The target, an ArpU family phage packaging/lysis transcriptional regulator from Lysinibacillus, offers a largely helical surface where greasy and charged side chains lie close together. A nanobody must cover the former without stranding the latter away from water. All structures and outcomes here are computed predictions, untested by any assay.

Target sequence, possibly a single domain: MKIRHIQLVDEKLTRKAVEEKIEKYRMYLLTVPADYLSKITASYSLAPANSDQFNSKTENAAIKRVEFELAREKYFNWMHKGLMSLKEDERQIIVRRYLQLETEYDIDIWMDLSIGKTKYYKKKWQAVLRLAFALKIEVYQQDRNEVS

Starting nanobody: QVQLQESGGGTVQPGGSLKLSCSAAPEISSKIKEMGWFRQAPGQEREFVAGIRRSDGSTYYADSVKGRFTISRDNAMNAVYLQMNSVKAEDTAVYYCAANRGLYLEYFGVLVVYWGQGTQVTVSS

Backbone model:
Amino acid sequence: MKIRHIQLVDEKLTRKAVEEKIEKYRMYLLTVPADYLSKITASYSLAPANSDQFNSKTENAAIKRVEFELAREKYFNWMHKGLMSLKEDERQIIVRRYLQLETEYDIDIWMDLSIGKTKYYKKKWQAVLRLAFALKIEVYQQDRNEVS
Amino acid sequence: QVQLQESGGGTVQPGGSLKLSCSAAPEISSKIKEMGWFRQAPGQEREFVAGIRRSDGSTYYADSVKGRFTISRDNAMNAVYLQMNSVKAEDTAVYYCAANRGLYLEYFGVLVVYWGQGTQVTVSS
Repeated sequence: MKIRHIQLVDEKLTRKAVEEKIEKYRMYLLTVPADYLSKITASYSLAPANSDQFNSKTENAAIKRVEFELAREKYFNWMHKGLMSLKEDERQIIVRRYLQLETEYDIDIWMDLSIGKTKYYKKKWQAVLRLAFALKIEVYQQDRNEVS
Repeated sequence: QVQLQESGGGTVQPGGSLKLSCSAAPEISSKIKEMGWFRQAPGQEREFVAGIRRSDGSTYYADSVKGRFTISRDNAMNAVYLQMNSVKAEDTAVYYCAANRGLYLEYFGVLVVYWGQGTQVTVSS
């Protein structure tokens, strides 16, 4: 076989890539209720400007709020599609450990699932790797030019 | 072991009323931050119906059921109820009780940790 398509995943860098996307997800998650109480909206309500100044500032704030909400929704949809490709037990681990406002500790999850520490981390790592492929964010080692 | 158990499903005429109940097993009830209901009609995606928060009792409804359905809870959030009034043919579905250890049940069905087995509601013409 002349074609060299054996690409080895860099598991450490891939895990880091997934963790960064999860952290961004958590940052977005924290903003959902805050949209009702934004400081820009509160300032607008308490200190109305003249019509020209007021309309310009209100339009810019409203446009930026919509752009933020659209970006957040797109990010949620992307992450959620990746999560739906996981096996149910894998998804449960990722969700409980990472994707809630008050996440659980690993030990509480494996105790609740009645599995040992070693099996739990193997499952969790498998879930993280599968999520990376589902999101298409896996990182490969340097290109290999030979087939053994 | 059943962690959420629904009851109250059945057949109801259009315009009629039905009350669904869901109870949480004691071992999970203290961990739950939000409970609610989803439904799935044949050939459709599972969709959010109503939710209620433990912290402040806030309720949320899908637009399709606002004004017709009411979600409520007992004081300890061990059970939640869905009062379905003025039911329509489009309300025919399997109704699932759902509970989450975090907020935002209405936004994130994929984040639901606990599901019931489902109870059928049929609105017959």

Numbering runs sequentially along each chain, with no antibody scheme. Every edit is to the binder, in CDR3 unless noted, and each design is compared with the running best, initially the starting nanobody.

## Design 1

In K31->L + L103->V + F108->N, CDR1's K31 has no stable partner, L103 contacts target L101, and F108 rests on target L29, F76 and H80. The model finds this design far less likely to bind and cannot place it reliably. A small polar asparagine probably suits that greasy patch poorly, though the edits are not separated.

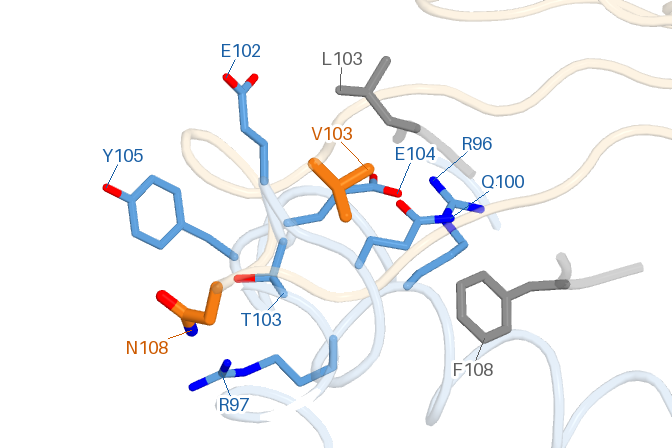
F108->N + L103->V overlaid on the earlier pose near target R96, Q100 and E102, with old side chains gray, new ones orange and target residues blue. Only one of the repeated predictions is pictured each time, with dashes for its possible hydrogen bonds; a bond that most other predictions lack is treated as absent in the text.

## Design 2

G102->L + V113->S changes a glycine without steady contacts and a valine lying against target R96. Predicted binding becomes less likely, with no dependable pose. Serine may cover the arginine's hydrocarbon stem poorly, or leucine may restrict the loop.

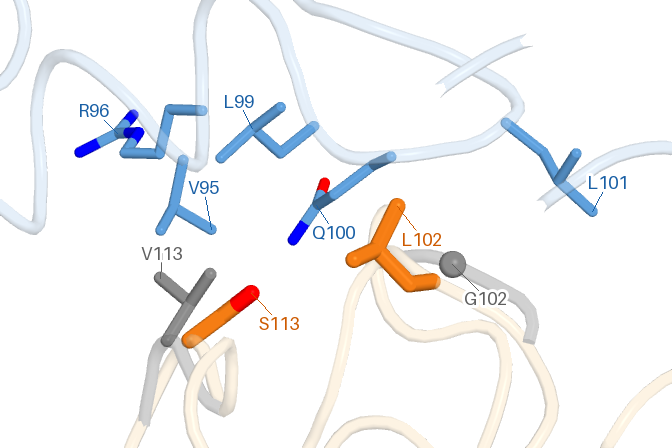
V113->S + G102->L overlaid on the earlier pose, with target V95, R96 and L99.

## Design 3

R101->A + G102->K + L103->Y replaces the arginine that touches target Q100 and salt-bridges target E104, the unengaged glycine, and the leucine on target L101. By the model, binding is far less likely. No pose is trustworthy, but alanine cannot keep the salt bridge, a plausible cost.

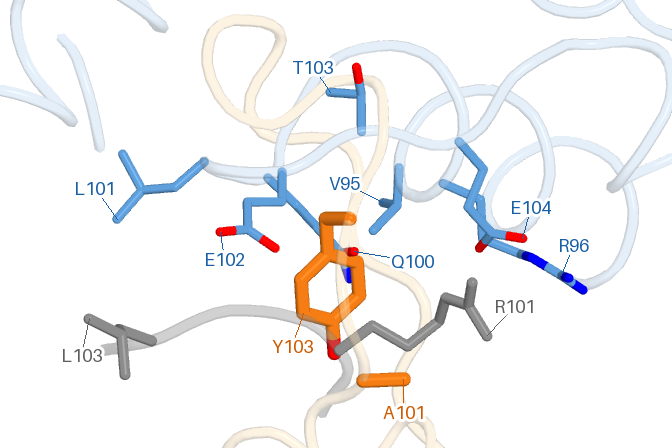
R101->A + L103->Y overlaid on the earlier pose, with target Q100, L101 and E104.

## Design 4

Before G102->V + Y107->I + L111->F, the glycine has no regular partner, Y107 grazes target Y36, and L111 meets target V95. The variant is modelled as less likely to bind, and its placement is uncertain. Extra bulk at 102 or 111 could be responsible.

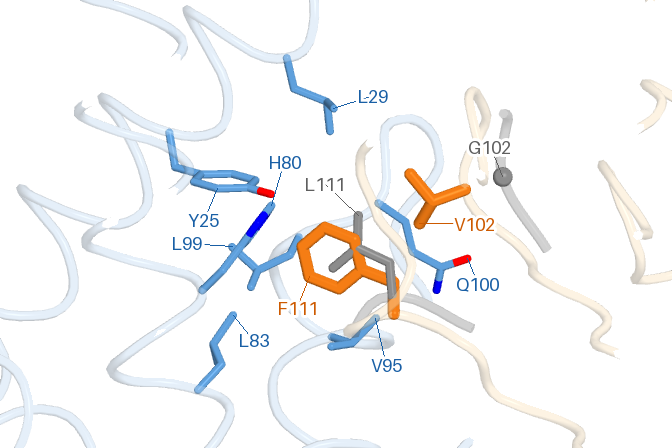
L111->F + G102->V, with target Y25, V95 and L99.

## Design 5

K33->N + Y104->F + L111->W alters CDR1's salt bridge to target E102, a tyrosine brushing target P33, and the leucine on target V95. The computed likelihood of binding falls, and no clear pose emerges. Lost charge or an oversized tryptophan could explain it.

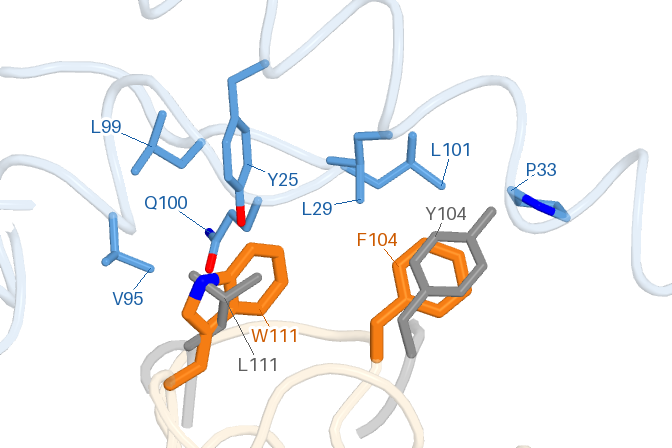
L111->W + Y104->F, with target P33, V95 and L99.

## Design 6

L103->V + V113->Y changes the side chains resting on target L101 and R96, respectively. This pair is less likely to bind, by the model, so the starting nanobody remains the running best. Without a reliable pose, too little reach at 103 and too much bulk at 113 are only guesses.

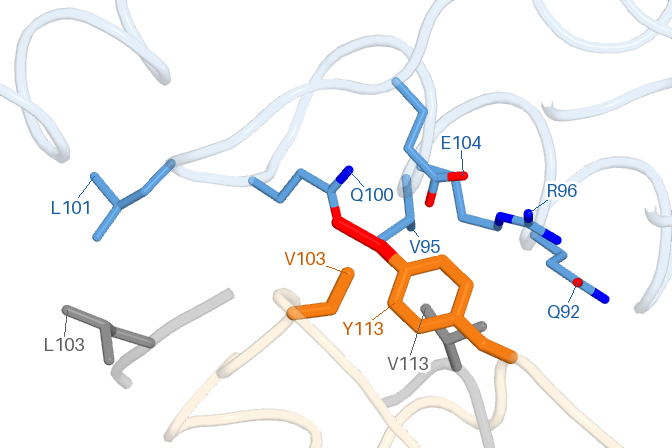
V113->Y + L103->V, with target Q92, R96 and L101.

## Design 7

In Y104->F + Y107->K + V110->I, the tyrosines only skim target P33 and Y36, while V110 sits on target H80 and M84. The model rates it more likely to bind, making it the running best.

F104 settles against target V32 and Y36, K107 salt-bridges target E73, and I110 contacts target H80, L83 and R91. The binder's V112 backbone gains a hydrogen bond to target Q92, while its K33 loses target E102. Firmer contacts replacing marginal ones probably help, though no edit can claim the gain alone.

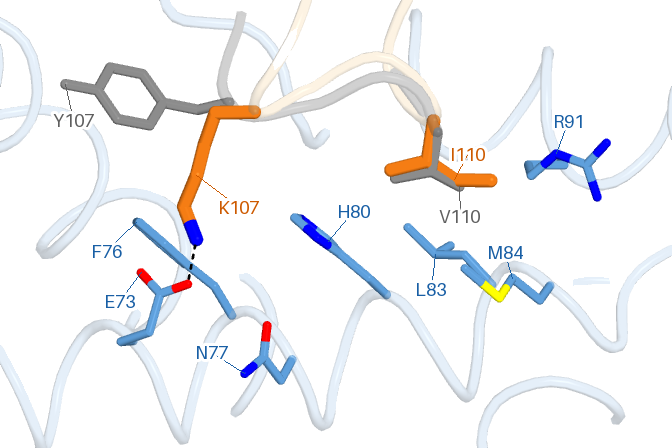
V110->I + Y107->K, with target E73, H80, L83 and R91.

## Design 8

S58->R + R101->K + L111->W starts from an unengaged CDR2 serine, an arginine hydrogen-bonded to target E102's backbone, and a leucine against target Y25, V95 and L99 whose backbone bonds to target Q100. Binding is predicted to be far less likely, with no credible pose. Tryptophan may crowd the leucine's niche, and lysine has less hydrogen-bonding reach than arginine.

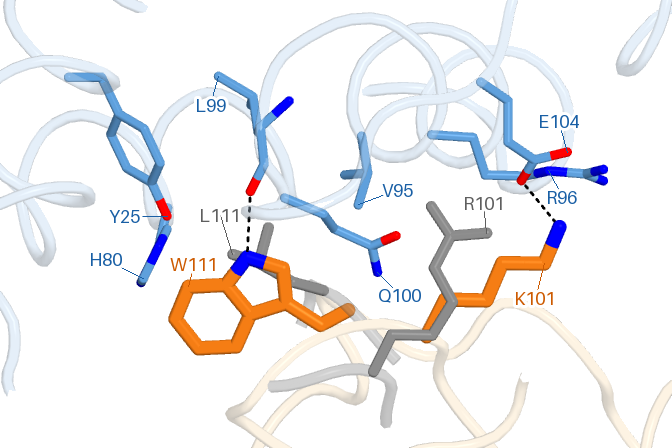
L111->W + R101->K, with target Y25, V95, L99 and Q100.

## Design 9

For F104->Y + V112->I, the old ring lies on target V32 and Y36, and the valine's backbone bonds to target Q92. The model judges the result less likely to bind, and design 7 stays.

Y104 trades target Y36 for L37, and I112 loses the hydrogen bond. Binder V113 picks up target Q92, but binder L103 leaves target L29 and binder L111 leaves target Y25 and L99. Small additions seem to loosen packing along the loop.

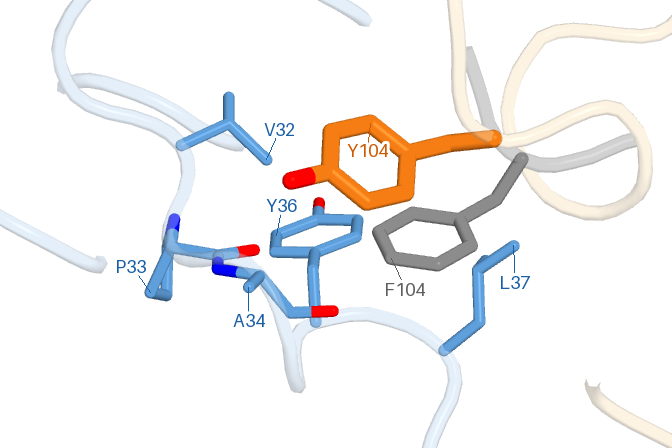
F104->Y, with target V32, Y36 and L37.

## Design 10

K107->R + I110->D + V112->Y changes the lysine paired with target E73, the isoleucine on target H80, L83 and R91, and the valine bonded to target Q92. Modelled binding is far less likely, and the pose is unresolved. Aspartate beside the target's leucine may pay heavily for shedding water.

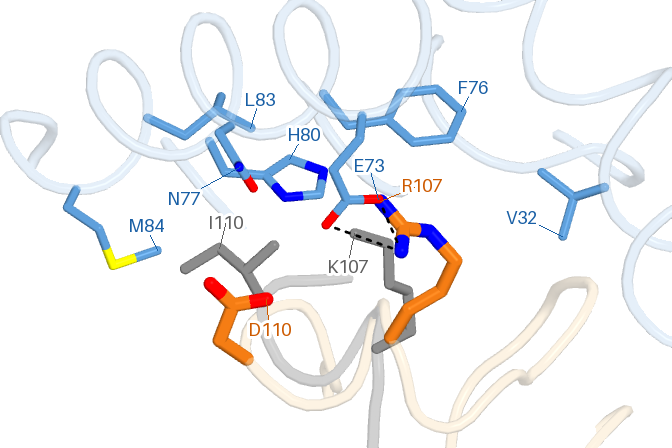
I110->D + K107->R, with target E73, H80 and L83.

## Design 11

In N100->S + L103->F, the asparagine hardly reaches target Q100, and the leucine contacts target L29 and L101. The design comes out far less likely to bind, by the model, and lacks a convincing pose. A rigid ring may fit badly here, or the asparagine may help shape the loop.

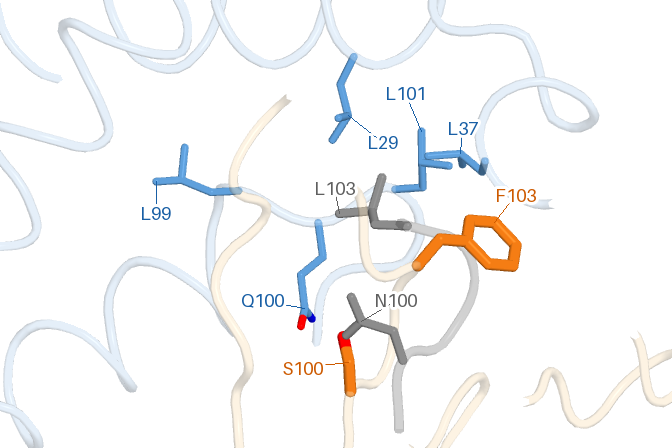
L103->F + N100->S, with target L29, Q100 and L101.

## Design 12

F104->V + G109->P replaces the ring on target V32 and Y36 and a glycine with no lasting contact. Binding becomes more likely in the model, and this succeeds design 7 as the running best.

The pose shifts. V104 contacts target Y36 and L37 and forms a backbone-to-backbone hydrogen bond with that tyrosine. Binder K107 and F108 also reach target Y36, although K107 gives up target E73. P109 finds no partner, so any benefit from it probably comes from stiffening the loop, while the smaller valine may allow a closer approach.

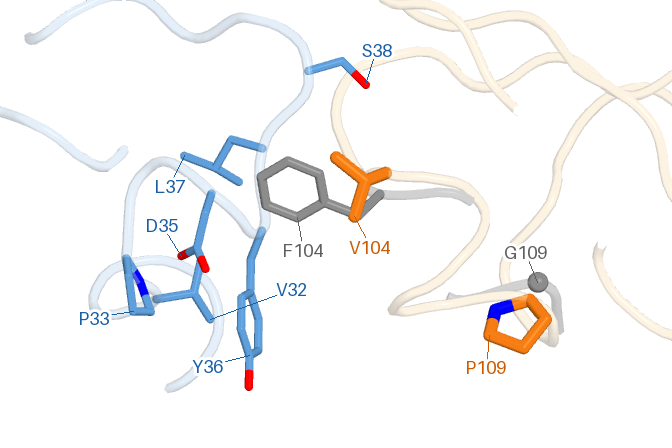
F104->V + G109->P, with target V32, Y36 and L37.

## Design 13

K33->R + E34->R + I110->V edits CDR1, where K33 now touches target K39 and again pairs with target E102, and E34 hydrogen-bonds to target S38. I110 lies on target H80, L83 and R91. The prediction is that this design is more likely to bind, and it becomes the running best.

The pose moves again. R33 keeps the salt bridge, and R34 just brushes target L37. V110 retains the isoleucine's partners, adding target M84 and a backbone hydrogen bond to target R91. Binder R101 leaves target E102's backbone and salt-bridges target D112, despite lying against the like-charged target R96. Binder L103 and F108 lose target L29. The new polar pairings may outweigh these costs.

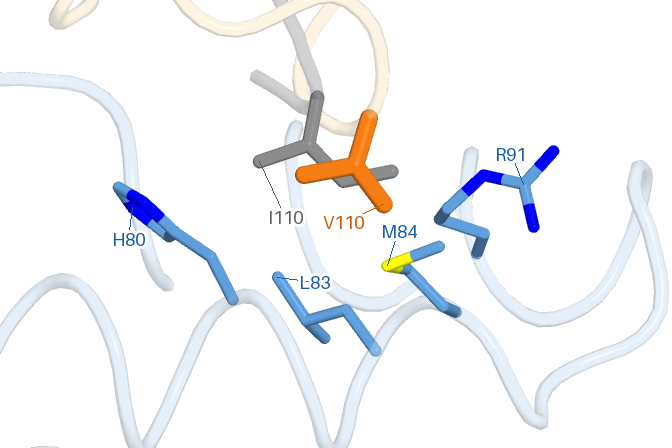
I110->V, with target H80, L83, M84 and R91.

## Design 14

Before Y60->I + L103->D + L105->V, CDR2's Y60 skims target A34 and S38. L103 packs against target L101, their backbones hydrogen-bonded, and L105 nestles among target L29, V32, Y36 and F76. The model makes binding far less likely.

In a shifted pose, I60 meets target L37, but D103 and V105 hold no steady contacts. Charge at one greasy site and shorter reach at the other probably release the loop.

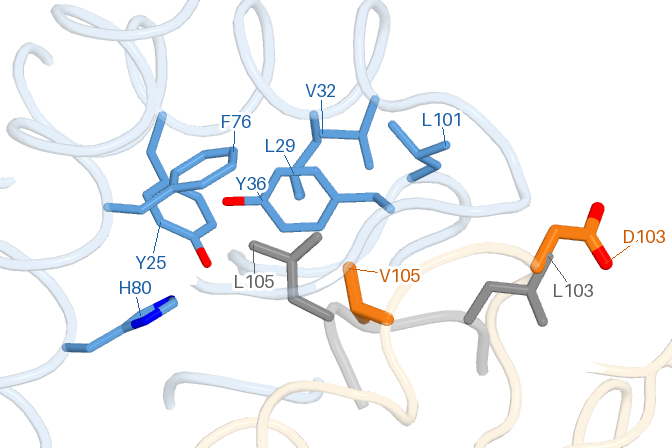
L105->V + L103->D, with target L29, V32, Y36, F76 and L101.

## Design 15

Y60->V + L105->A changes the same lightly engaged tyrosine and the leucine in the target's hydrophobic cluster. It is far less likely to bind, by the model.

The binder repositions, with V60 on target L37 and A105 disengaged. Binder F108 gains target Y36 and F76, and binder G102's backbone bonds to target Q100. However, binder R101 loses target R96 and D112, and binder L103 loses its backbone bond. Shortening L105 is the likely cause, though Y60 changes in both designs that test it.

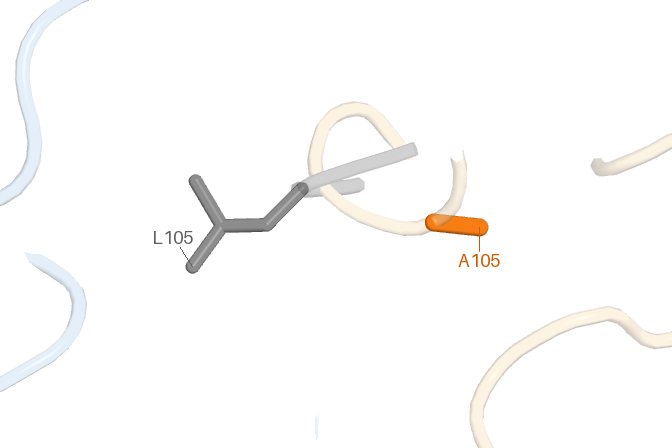
L105->A, with the old binder overlaid on the new pose and no target residue near enough to draw.

## Design 16

In R53->K + K107->V + L111->K, CDR2's R53 grazes target L37, K107 lightly touches target L37, K39, I40 and T41, and L111 now rests on target H80. The computed chance of binding drops sharply, and no pose is dependable. Lysine at 111 may bring charge into a mostly nonpolar region.

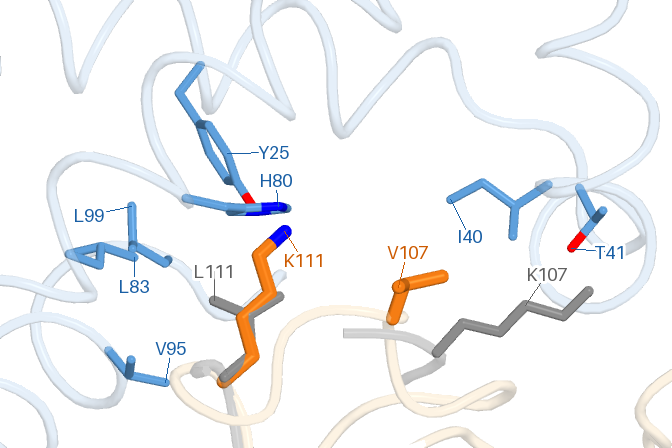
L111->K + K107->V overlaid on the earlier pose, with target I40, T41, H80 and V95.

## What the predictions favor

Design 13 is the overall best, with a confidently predicted interface, and the model finds it far more likely to bind than the start. It carries K33->R + E34->R + Y104->V + Y107->K + G109->P, with valine restored at 110.

Final sequence: QVQLQESGGGTVQPGGSLKLSCSAAPEISSKIRRMGWFRQAPGQEREFVAGIRRSDGSTYYADSVKGRFTISRDNAMNAVYLQMNSVKAEDTAVYYCAANRGLVLEKFPVLVVYWGQGTQVTVSS

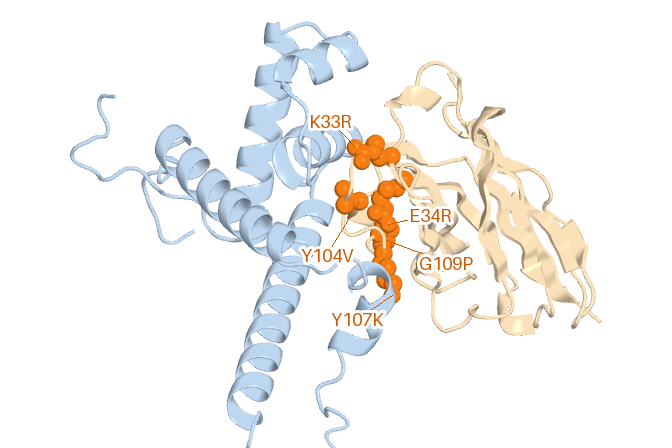
The final complex, target pale blue and binder pale orange, with side chains that differ from the start as orange spheres.

The predictions favor a mostly aliphatic CDR3. Binder L105 fills the cluster of target L29, V32, Y36 and F76, and binder L103 joins target L101 through side chain and backbone. Binder V110 covers target H80, L83, M84 and R91, with binder F108 and L111 also on that histidine. Binder V113 rests on target Q92 and R96. Positive side chains meet the target's acids: binder R33 pairs with target E102, and binder R101 with target E104 and D112. A compact valine at binder 104 and proline at 109 are favored together.

Since edits always came in groups, the cautions are inferences. The predictions disfavor shortening binder L103 or L105, replacing R101, G102 or F108, adding aromatic bulk at 103, 111 or 113, and putting charge at 103, 110 or 111.